Side-chain changes in a minibinder against ribosomal protein uL10

The starting design is a 64-residue minibinder with two helices lying against uL10, a large ribosomal subunit protein from Chlamydiota. The structures and binding effects described here are all model predictions, and none is an experimental finding.

Target: MRQEKQLLLNEIKEKINGSKALVLAQYRSLEPNVSADLRANLEQTGAELEVVKKRILLKAAESAGITLNTFDMQGHIAVVFASQDPIPATKVIYKFCQDNEKNVEVVGGCFEGEICSAADVKQISQLPGKEEMQAQFLSVLEAPMAQMLSVVQSLLTSVMYCLDNKSQQENS

Starting design: SEYFEQAAAFKEALRIANENRRLNEEVEAKAAEEGEVEAKLKMILINLETIIELTILFHKYFLQ

Predicted starting complex, target first:
């Protein structure tokens, strides 16, 4: 009894310490096959889903140095532990909550030690991942480079045309 | 924290790219009045300034 709760607390604490981000969702009920699909999709992103009671989650988070009391949570909470890139995992859980609004609702999260509201989690779910964002940023830089090259080529062509015309005038 | 700063930098990059497009369009629209060579020189300057600004922003938030 007391030792079982302590083992669960230790497990949750270890997962919190080993993750870069947490996504918290209010958990009411899910059918076993739907729950299995969610777990499989999260595992593909390198994340892990665990359903725990609010009190156990709060105690484990406090022992790991994170305060989660600011969220309005009741009963059982679905916690997504993202050990790698949190963006894909956040997208998966947020899309799932949209599809199952009555049974699961995102209440917030903790990203890199910072407490995030449900609105913040929504914004994060809409971002590209780190590598994709970096690639898109570099793609944005490509347009002015291409434009500048085009203009320089146009200037060089104009100069060559002027020189060619002058040469023809001298011969005629 | 890092994610939020990078996301804000990316949004700023998109704003800068949109302003660049607007400025290039404005210079092209005035090319007949100001001369074709002068318009091309202004476009080179506008795009160079945009490249510098985006490069500084990328270095600050993505290459530390």
């Amino acid at each position: 009894m007391r030792q079982e709760k302590q083992l669960l607390l230790n497990e949750i604490k270890e997962k919190i310490n080993g993750s870069k981000a947490l996504v918290l969702a209010q958990y009411r009920s899910l059918e076993p096959n739907v729950s299995a699909d969610l777990r499989a999709n999260l595992e593909q992103t390198g994340a892990e889903l665990e359903v725990v009671k609010k009190r156990i989650l709060l105690k484990a988070a406090e022992s790991a140095g994170i305060t989660l009391n600011t969220f309005d949570m009741q009963g059982h909470i679905a916690v997504v532990f993202a050990s790698q890139d949190p963006i894909p995992a956040t997208k998966v859980i947020y899309k799932f909550c949209q599809d199952n609004e009555k049974n699961v609702e995102v209440v917030g999260g903790c990203f890199e030690g910072e407490i995030c509201s449900a609105a913040d989690v929504k914004q994060i779910s809409q971002l590209p991942g780190k590598e994709e964002m970096q690639a898109q940023f570099l793609s944005v830089l490509e347009a002015p480079m291409a434009q500048m090259l085009s203009v320089v080529q146009s200037l060089l062509t104009s100069v060559m045309y002027c020189l060619d015309n002058k040469s023809q005038q001298e011969n005629s | 924290s890092e994610y939020f700063e990078q996301a804000a930098a990316f949004k700023e990059a998109l704003r800068i790219a949109n302003e660049n497009r607007r400025l290039n369009e404005e210079v092209e629209a005035k090319a007949a009045e100001e001369g074709e060579v002068e318009a091309k020189l202004k476009m080179i300057l506008i795009n160079l300034e945009t490249i510098i600004e985006l490069t500084i922003l990328f270095h600050k938030y993505f290459l530390q």

The binder's N-terminus sits near the target's Glu112 and Lys130, and its first helix runs past Leu127 toward Met133 and Phe137. Its second helix follows a largely hydrophobic helical stretch of the target, with binder Lys40 beside Ser154 and Ser158 at one end and binder Phe62 beside Met133 at the other. Each mutant is made from the working design, the best so far, and is compared with it.

1. I51V/F58L shortens two side chains on the second helix. Ile51 sits among the target's Leu141, Pro144, Met145 and Met148, while Phe58 meets Gln134, Phe137 and Leu138. Predicted affinity after these changes is sharply reduced, and the mutant cannot be placed reliably on the target. Both replacements are still hydrophobic, so lost volume is a plausible cause, though either could be responsible.

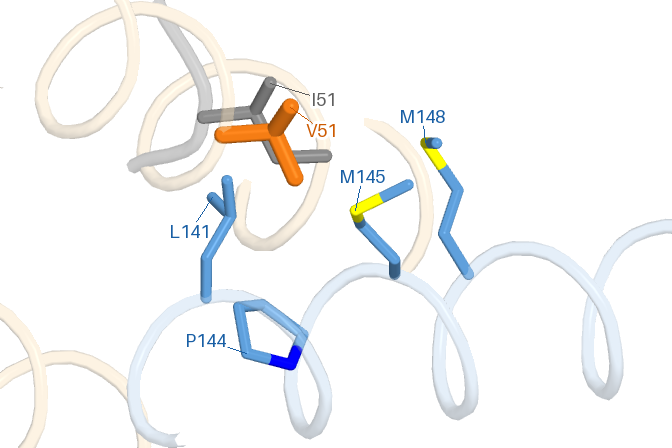
I51V beside the target's Leu141, Pro144, Met145 and Met148, with the old side chain gray, the new one orange and target residues blue. The close-ups each come from a single predicted structure, whose polar contacts are dashed; some don't hold up in repeat predictions, and the text doesn't count them.

2. F4H/A13I alters the first helix, where Phe4 rests against the target's Cys116 and Ile124, and Ala13 against Phe137. If the binder takes on this pair, its engagement is predicted to be severely impaired. No trustworthy complex emerges. Histidine may be too polar for its neighbors, or the branched isoleucine may crowd Phe137.

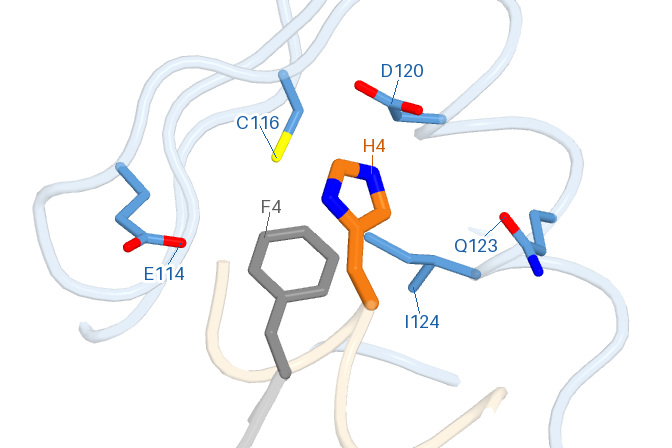
F4H with the target's Glu114, Cys116, Asp120, Gln123 and Ile124.

3. A9I/L63T changes Ala9, which only grazes the target's Phe137, and Leu63, in the C-terminal tail with no consistent target contact. Make these changes and predicted binding goes down steeply, leaving the binder's position uncertain. The original contacts do not explain so large a loss.

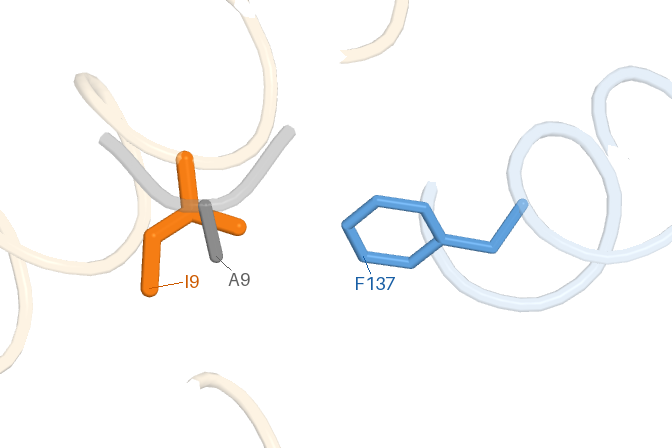
A9I next to the target's Phe137.

4. F10K/E36P replaces Phe10, which lies against the target's Met133, Gln136 and Phe137, and Glu36, a second-helix residue with no lasting hold on the target. Applied to the working design, the pair strongly disfavors binding in the model, and no dependable arrangement is found. Lysine brings a charge to a mostly nonpolar patch, and proline lacks the amide hydrogen used in helical hydrogen bonding. Either could do the damage.

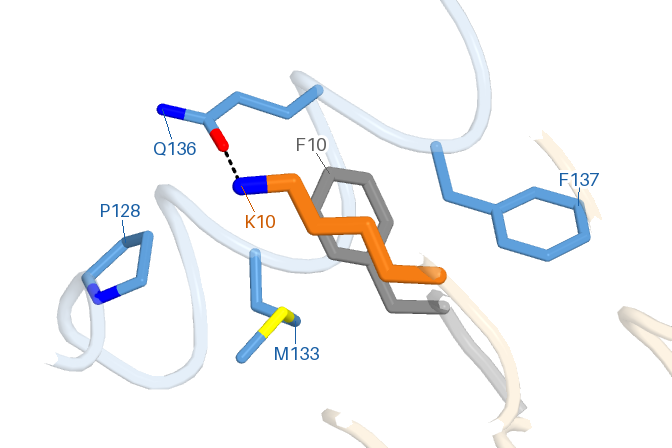
F10K with the target's Pro128, Met133, Gln136 and Phe137.

5. E2D shortens an acidic side chain by one methylene. Glu2 forms a salt bridge with the target's Lys130 and a backbone hydrogen bond with Glu112, whose like charge is close by. In this binder, the change does not appreciably alter predicted binding. Asp2 only brushes Glu112, binder Ser1 gains a hydrogen bond to that residue, and binder Lys40 loses its bond to Ser158. The salt bridge therefore seems dispensable, but the starting design remains the working design.

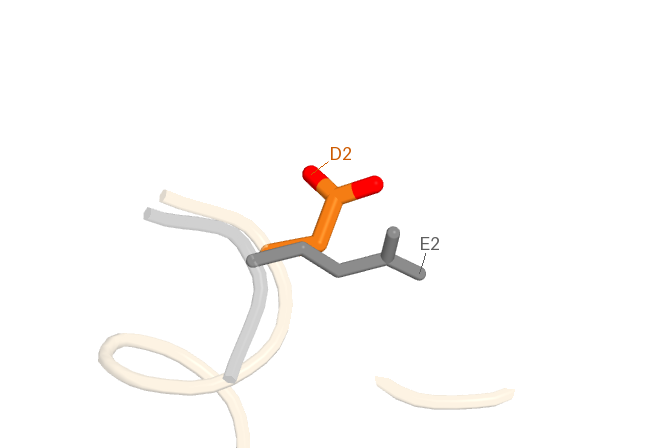
E2D, with the old binder laid onto the new pose and no target residue close enough to draw.

6. I44M/L57F changes Ile44, which contacts the target's Met148, Val151 and Val152, and Leu57, which contacts Phe137. The model flags this mutant as probably much looser than the working design and gives it no credible placement. Both positions stay nonpolar, which suggests that shape matters at one or both: methionine is longer and more flexible than isoleucine, and phenylalanine is bulkier than leucine.

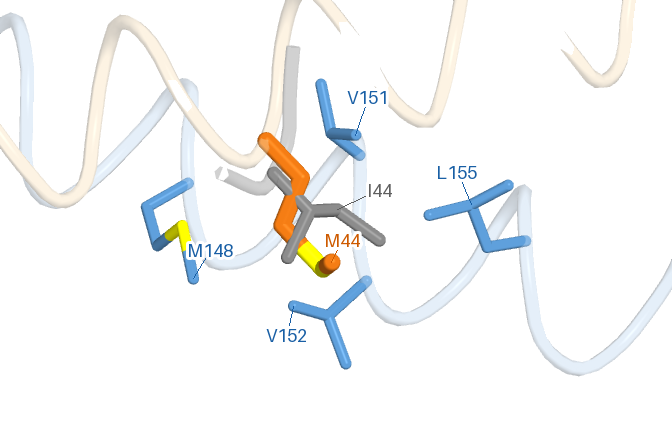
I44M with the target's Met148, Val151, Val152 and Leu155.

7. A7F puts an aromatic ring on the first helix, where Ala7 touches only the target's Leu127. Predicted affinity after this change is improved. Phe7 keeps Leu127 and also reaches Pro128 and Met133, while binder Tyr3 gains a hydrogen bond to the Pro128 backbone. Binder Glu2 loses its backbone bond to Glu112, and Phe4 leaves Cys116 and Ile124. The ring probably covers enough nonpolar surface to outweigh those losses. This mutant becomes the working design.

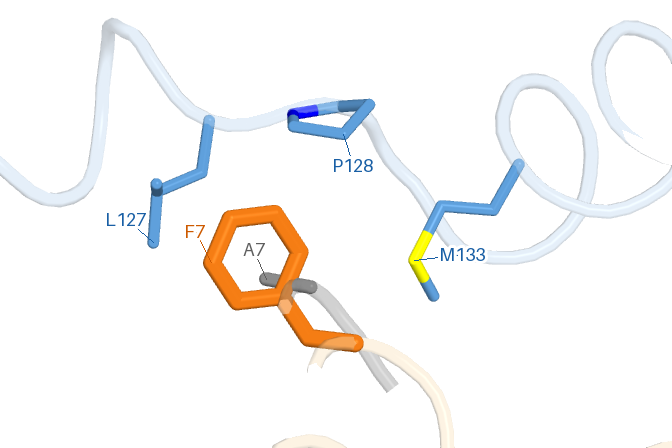
A7F with the target's Leu127, Pro128 and Met133.

8. L14Q/A17G changes two first-helix residues that each make only glancing contact with the target's Val140. If the binder takes on both, its engagement is expected to be enhanced. Gln14 now skims Gln136, and Gly17 remains marginally in touch with Val140. A polar residue may suit this edge, or the helix may settle closer, but such faint contacts do not explain the gain or show which change supplies it. Both are carried forward alongside A7F.

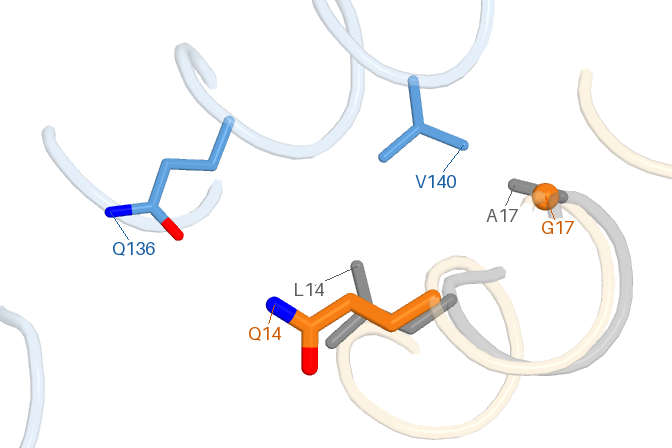
L14Q and A17G near the target's Gln136 and Val140.

9. K40L/F62L alters both ends of the second helix's contact strip. Lys40 lies along the target's Val151, Ser154 and Leu155 and hydrogen-bonds to Ser154, while Phe62 covers Met133, Gln134 and Phe137. With these changes, predicted binding falls a long way. Leu40 keeps the same neighbors but cannot make the hydrogen bond, and Leu62 retains only a light touch on Gln134. Binder Tyr3 gains Pro86 but loses Met133 and its bond to Pro128. Weakening both ends together probably accounts for the drop.

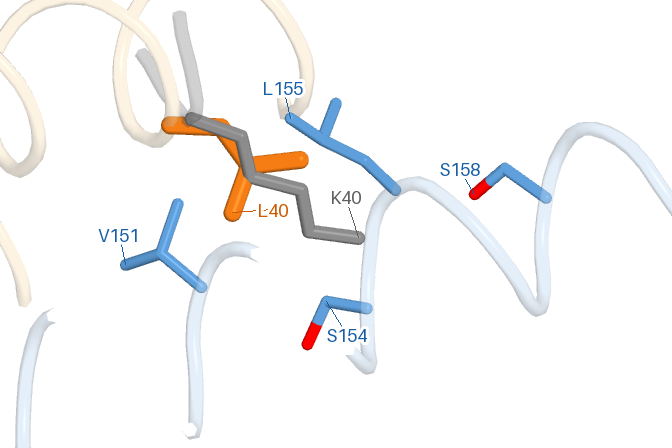
K40L with the target's Val151, Ser154, Leu155 and Ser158.

10. K40L/F58A again replaces the lysine bonded to the target's Ser154, and removes the ring that meets Gln134, Phe137 and Leu138. Applied to the working design, this pair is computed to disfavor binding. Leu40 again lacks the hydrogen bond, and Ala58 reaches only Phe137. Binder Leu48, Leu54 and Phe62 lose Met148, Phe137 and Met133 respectively, suggesting a less snug helix. The loss is milder than with K40L/F62L, hinting that the ring at 62 is the harder one to spare. The cost of K40L alone remains unknown.

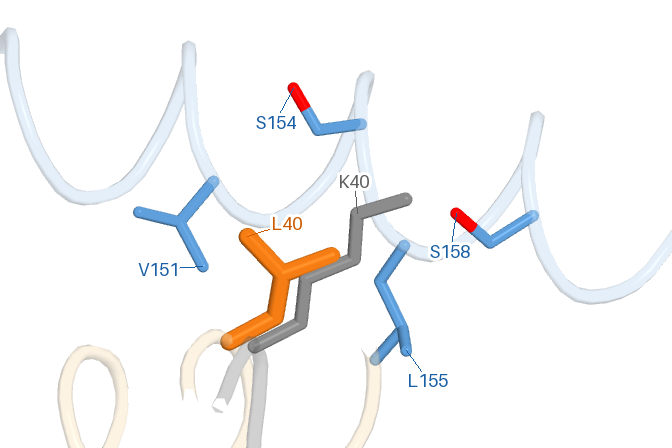
K40L, from the K40L/F58A mutant, beside the target's Val151, Ser154, Leu155 and Ser158.

11. I44F/F62V enlarges Ile44, which now contacts the target's Val151, and shrinks Phe62, which spans Met133, Gln134 and Phe137. In this binder, the pair greatly reduces predicted binding. Phe44 meets Met148 and Val152 instead, and Val62 has no persistent contact. Binder Phe4 regains Ile124, but Lys40 loses Val151 and Phe7 loses Pro128 and Met133. Extra bulk at one end and a gap at the other may shift the whole binder.

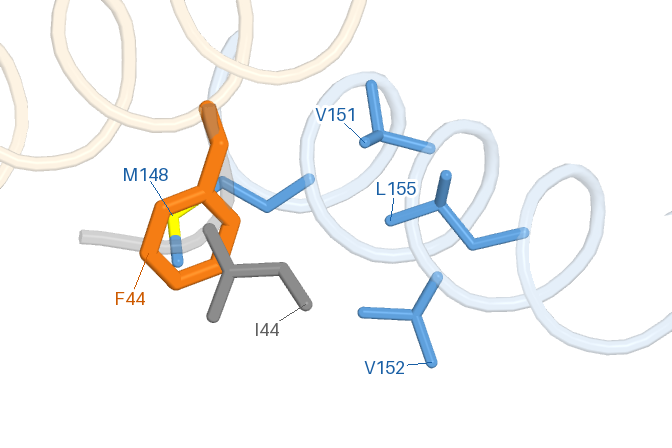
I44F with the target's Met148, Val151, Val152 and Leu155.

12. F7P/G17A replaces the ring lying against the target's Leu127, Pro128 and Met133, and restores alanine where Gly17 grazes Val140. The prediction flags this mutant as probably far looser than the working design. Pro7 reaches only Leu127, while Ala17 grazes Val140 much as glycine does. Binder Tyr3 loses Leu127 and its bond to Pro128. The missing ring and a proline within the helix are likely causes, although G17A may contribute.

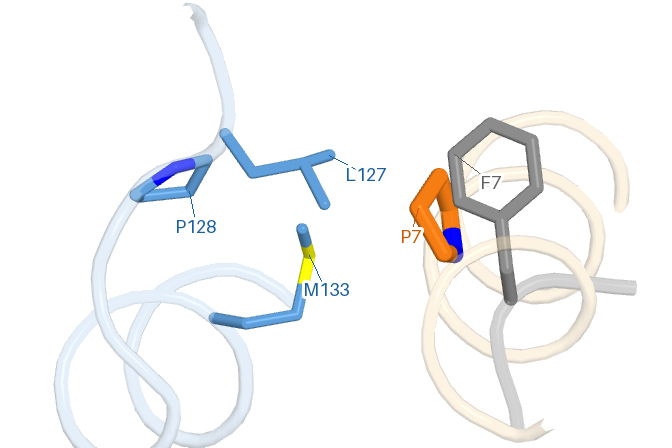
F7P with the target's Leu127, Pro128 and Met133.

13. F7I/T55L swaps the same ring, on the target's Leu127, Pro128 and Met133, for a branched side chain and changes Thr55, at the fringe of Leu141. Predicted affinity after these changes is reduced. Ile7 touches only Leu127, and Leu55 stays peripheral. Binder Tyr3 again loses Leu127 and the Pro128 bond. Alanine, proline and isoleucine all fail to reach Pro128 and Met133, so the size and shape of phenylalanine seem to matter here.

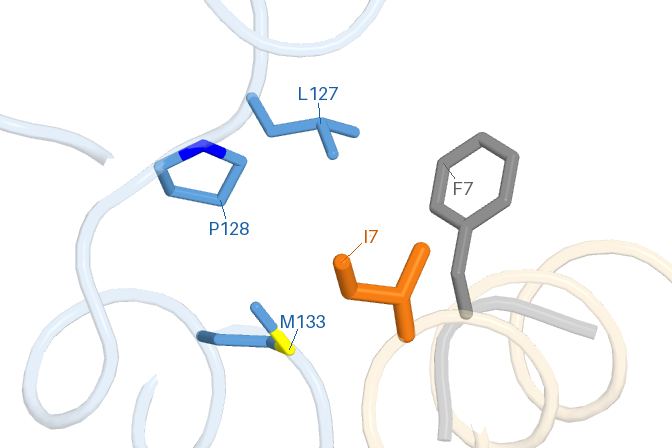
F7I with the target's Leu127, Pro128 and Met133.

14. E2D/K11Q changes Glu2, which in the working design forms a salt bridge with the target's Lys20 and a backbone hydrogen bond with Glu112, and Lys11, which has no regular target contact. If the binder takes on this pair, the model expects enhanced engagement. Asp2 gives up both interactions and rests against Glu112 despite their like charges, while Gln11 stays clear of the target. Binder Tyr3 gains Pro86, Lys40 bonds to Ser158, and Ser1 loses its bond to Glu112. A small resettling of the binder may be responsible. E2D alone was neutral on a different background, so neither change can be given the credit, and both enter the working design.

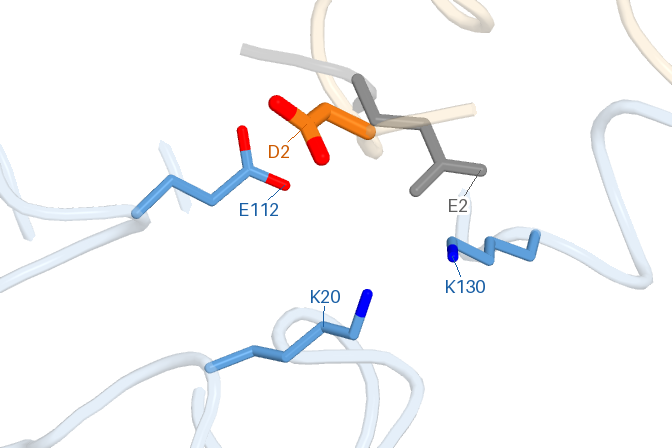
E2D with the target's Lys20, Glu112 and Lys130.

15. L54N/F58Y adds polar groups to the second helix. Leu54 contacts the target's Phe137, Val140 and Leu141, and Phe58 contacts Gln134, Phe137 and Leu138. Make these changes and predicted binding drops heavily, with no reliable complex to inspect. Burying an amide or a hydroxyl without a hydrogen-bonding partner is costly, which may be the trouble at either position.

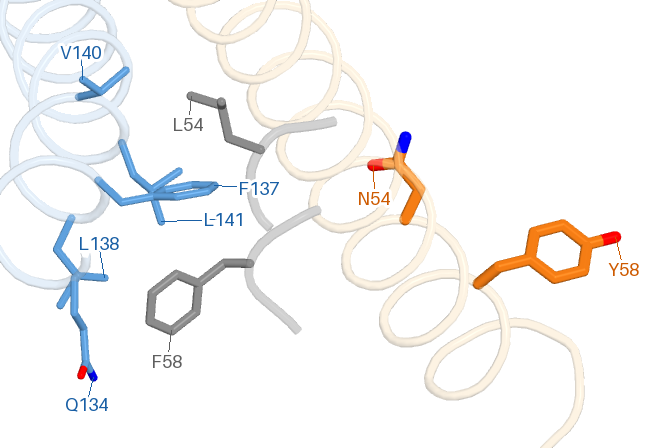
L54N and F58Y, laid onto the earlier design's pose, with the target's Gln134, Phe137, Leu138, Val140 and Leu141.

16. F4L/L57A trims Phe4, now against the target's Glu112, and Leu57, against Phe137. Applied to the working design, the pair strongly disfavors predicted binding. Leu4 only brushes Phe111 and Glu114, while Ala57 still touches Phe137. Binder Tyr3 loses Lys130 and its hydrogen bonds to Glu112 and Pro128. Phe4 may help hold Tyr3 in place, though reduced coverage of Phe137 could also matter.

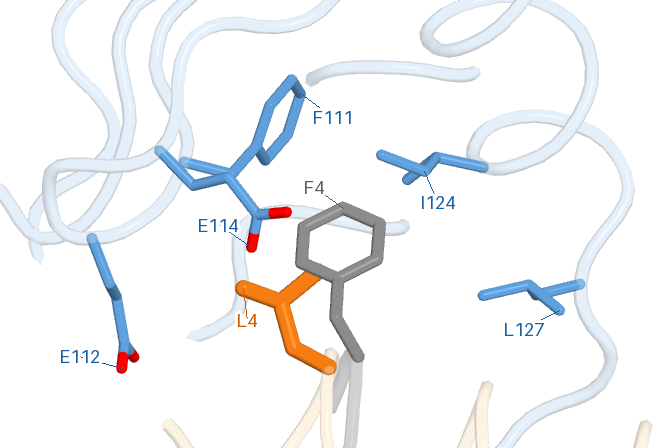
F4L with the target's Phe111, Glu112, Glu114, Ile124 and Leu127.

The best design overall is mutant 14, which carries E2D/A7F/K11Q/L14Q/A17G. Its interface is modelled with confidence, and it is predicted to bind far better than the starting design.

Final design: SDYFEQFAAFQEAQRIGNENRRLNEEVEAKAAEEGEVEAKLKMILINLETIIELTILFHKYFLQ

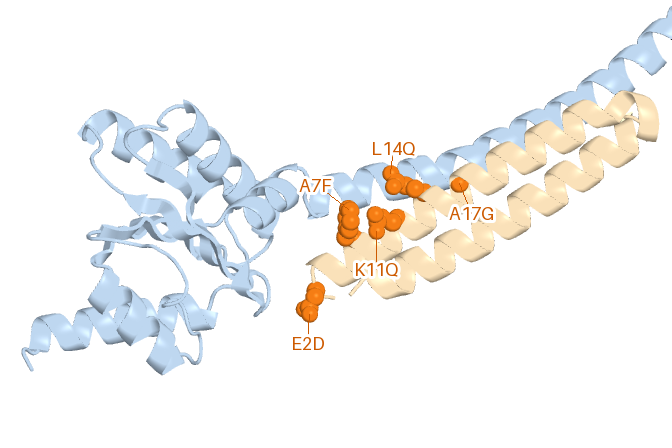
The whole final complex, with the target pale blue, the binder pale orange and side chains that differ from the start shown as orange spheres.

On the first helix, the predictions favor phenylalanine at binder position 7, spanning the target's Leu127, Pro128 and Met133. This is the only gain traced to a single change. Beside it, Tyr3 makes a broad contact and hydrogen-bonds to Glu112 and the Pro128 backbone. The favored design keeps rings at 4 and 10 and a small alanine at 13, while its edges accept Asp2, Gln11, Gln14 and Gly17.

On the second helix, the predictions favor the original hydrophobic strip: Ile44 and Ile51 around the target's Met148, and Leu54, Leu57, Phe58 and Phe62 around Phe137. Lys40 suits the far end, offering a nonpolar stem to Val151 and Leu155 and an amine to Ser154 and Ser158. The models argue against shrinking the contact rings, resizing the strip's aliphatic residues, burying polar or charged groups, and putting proline in either helix. Those warnings come from paired changes, so they are firmer as a pattern than for any single position.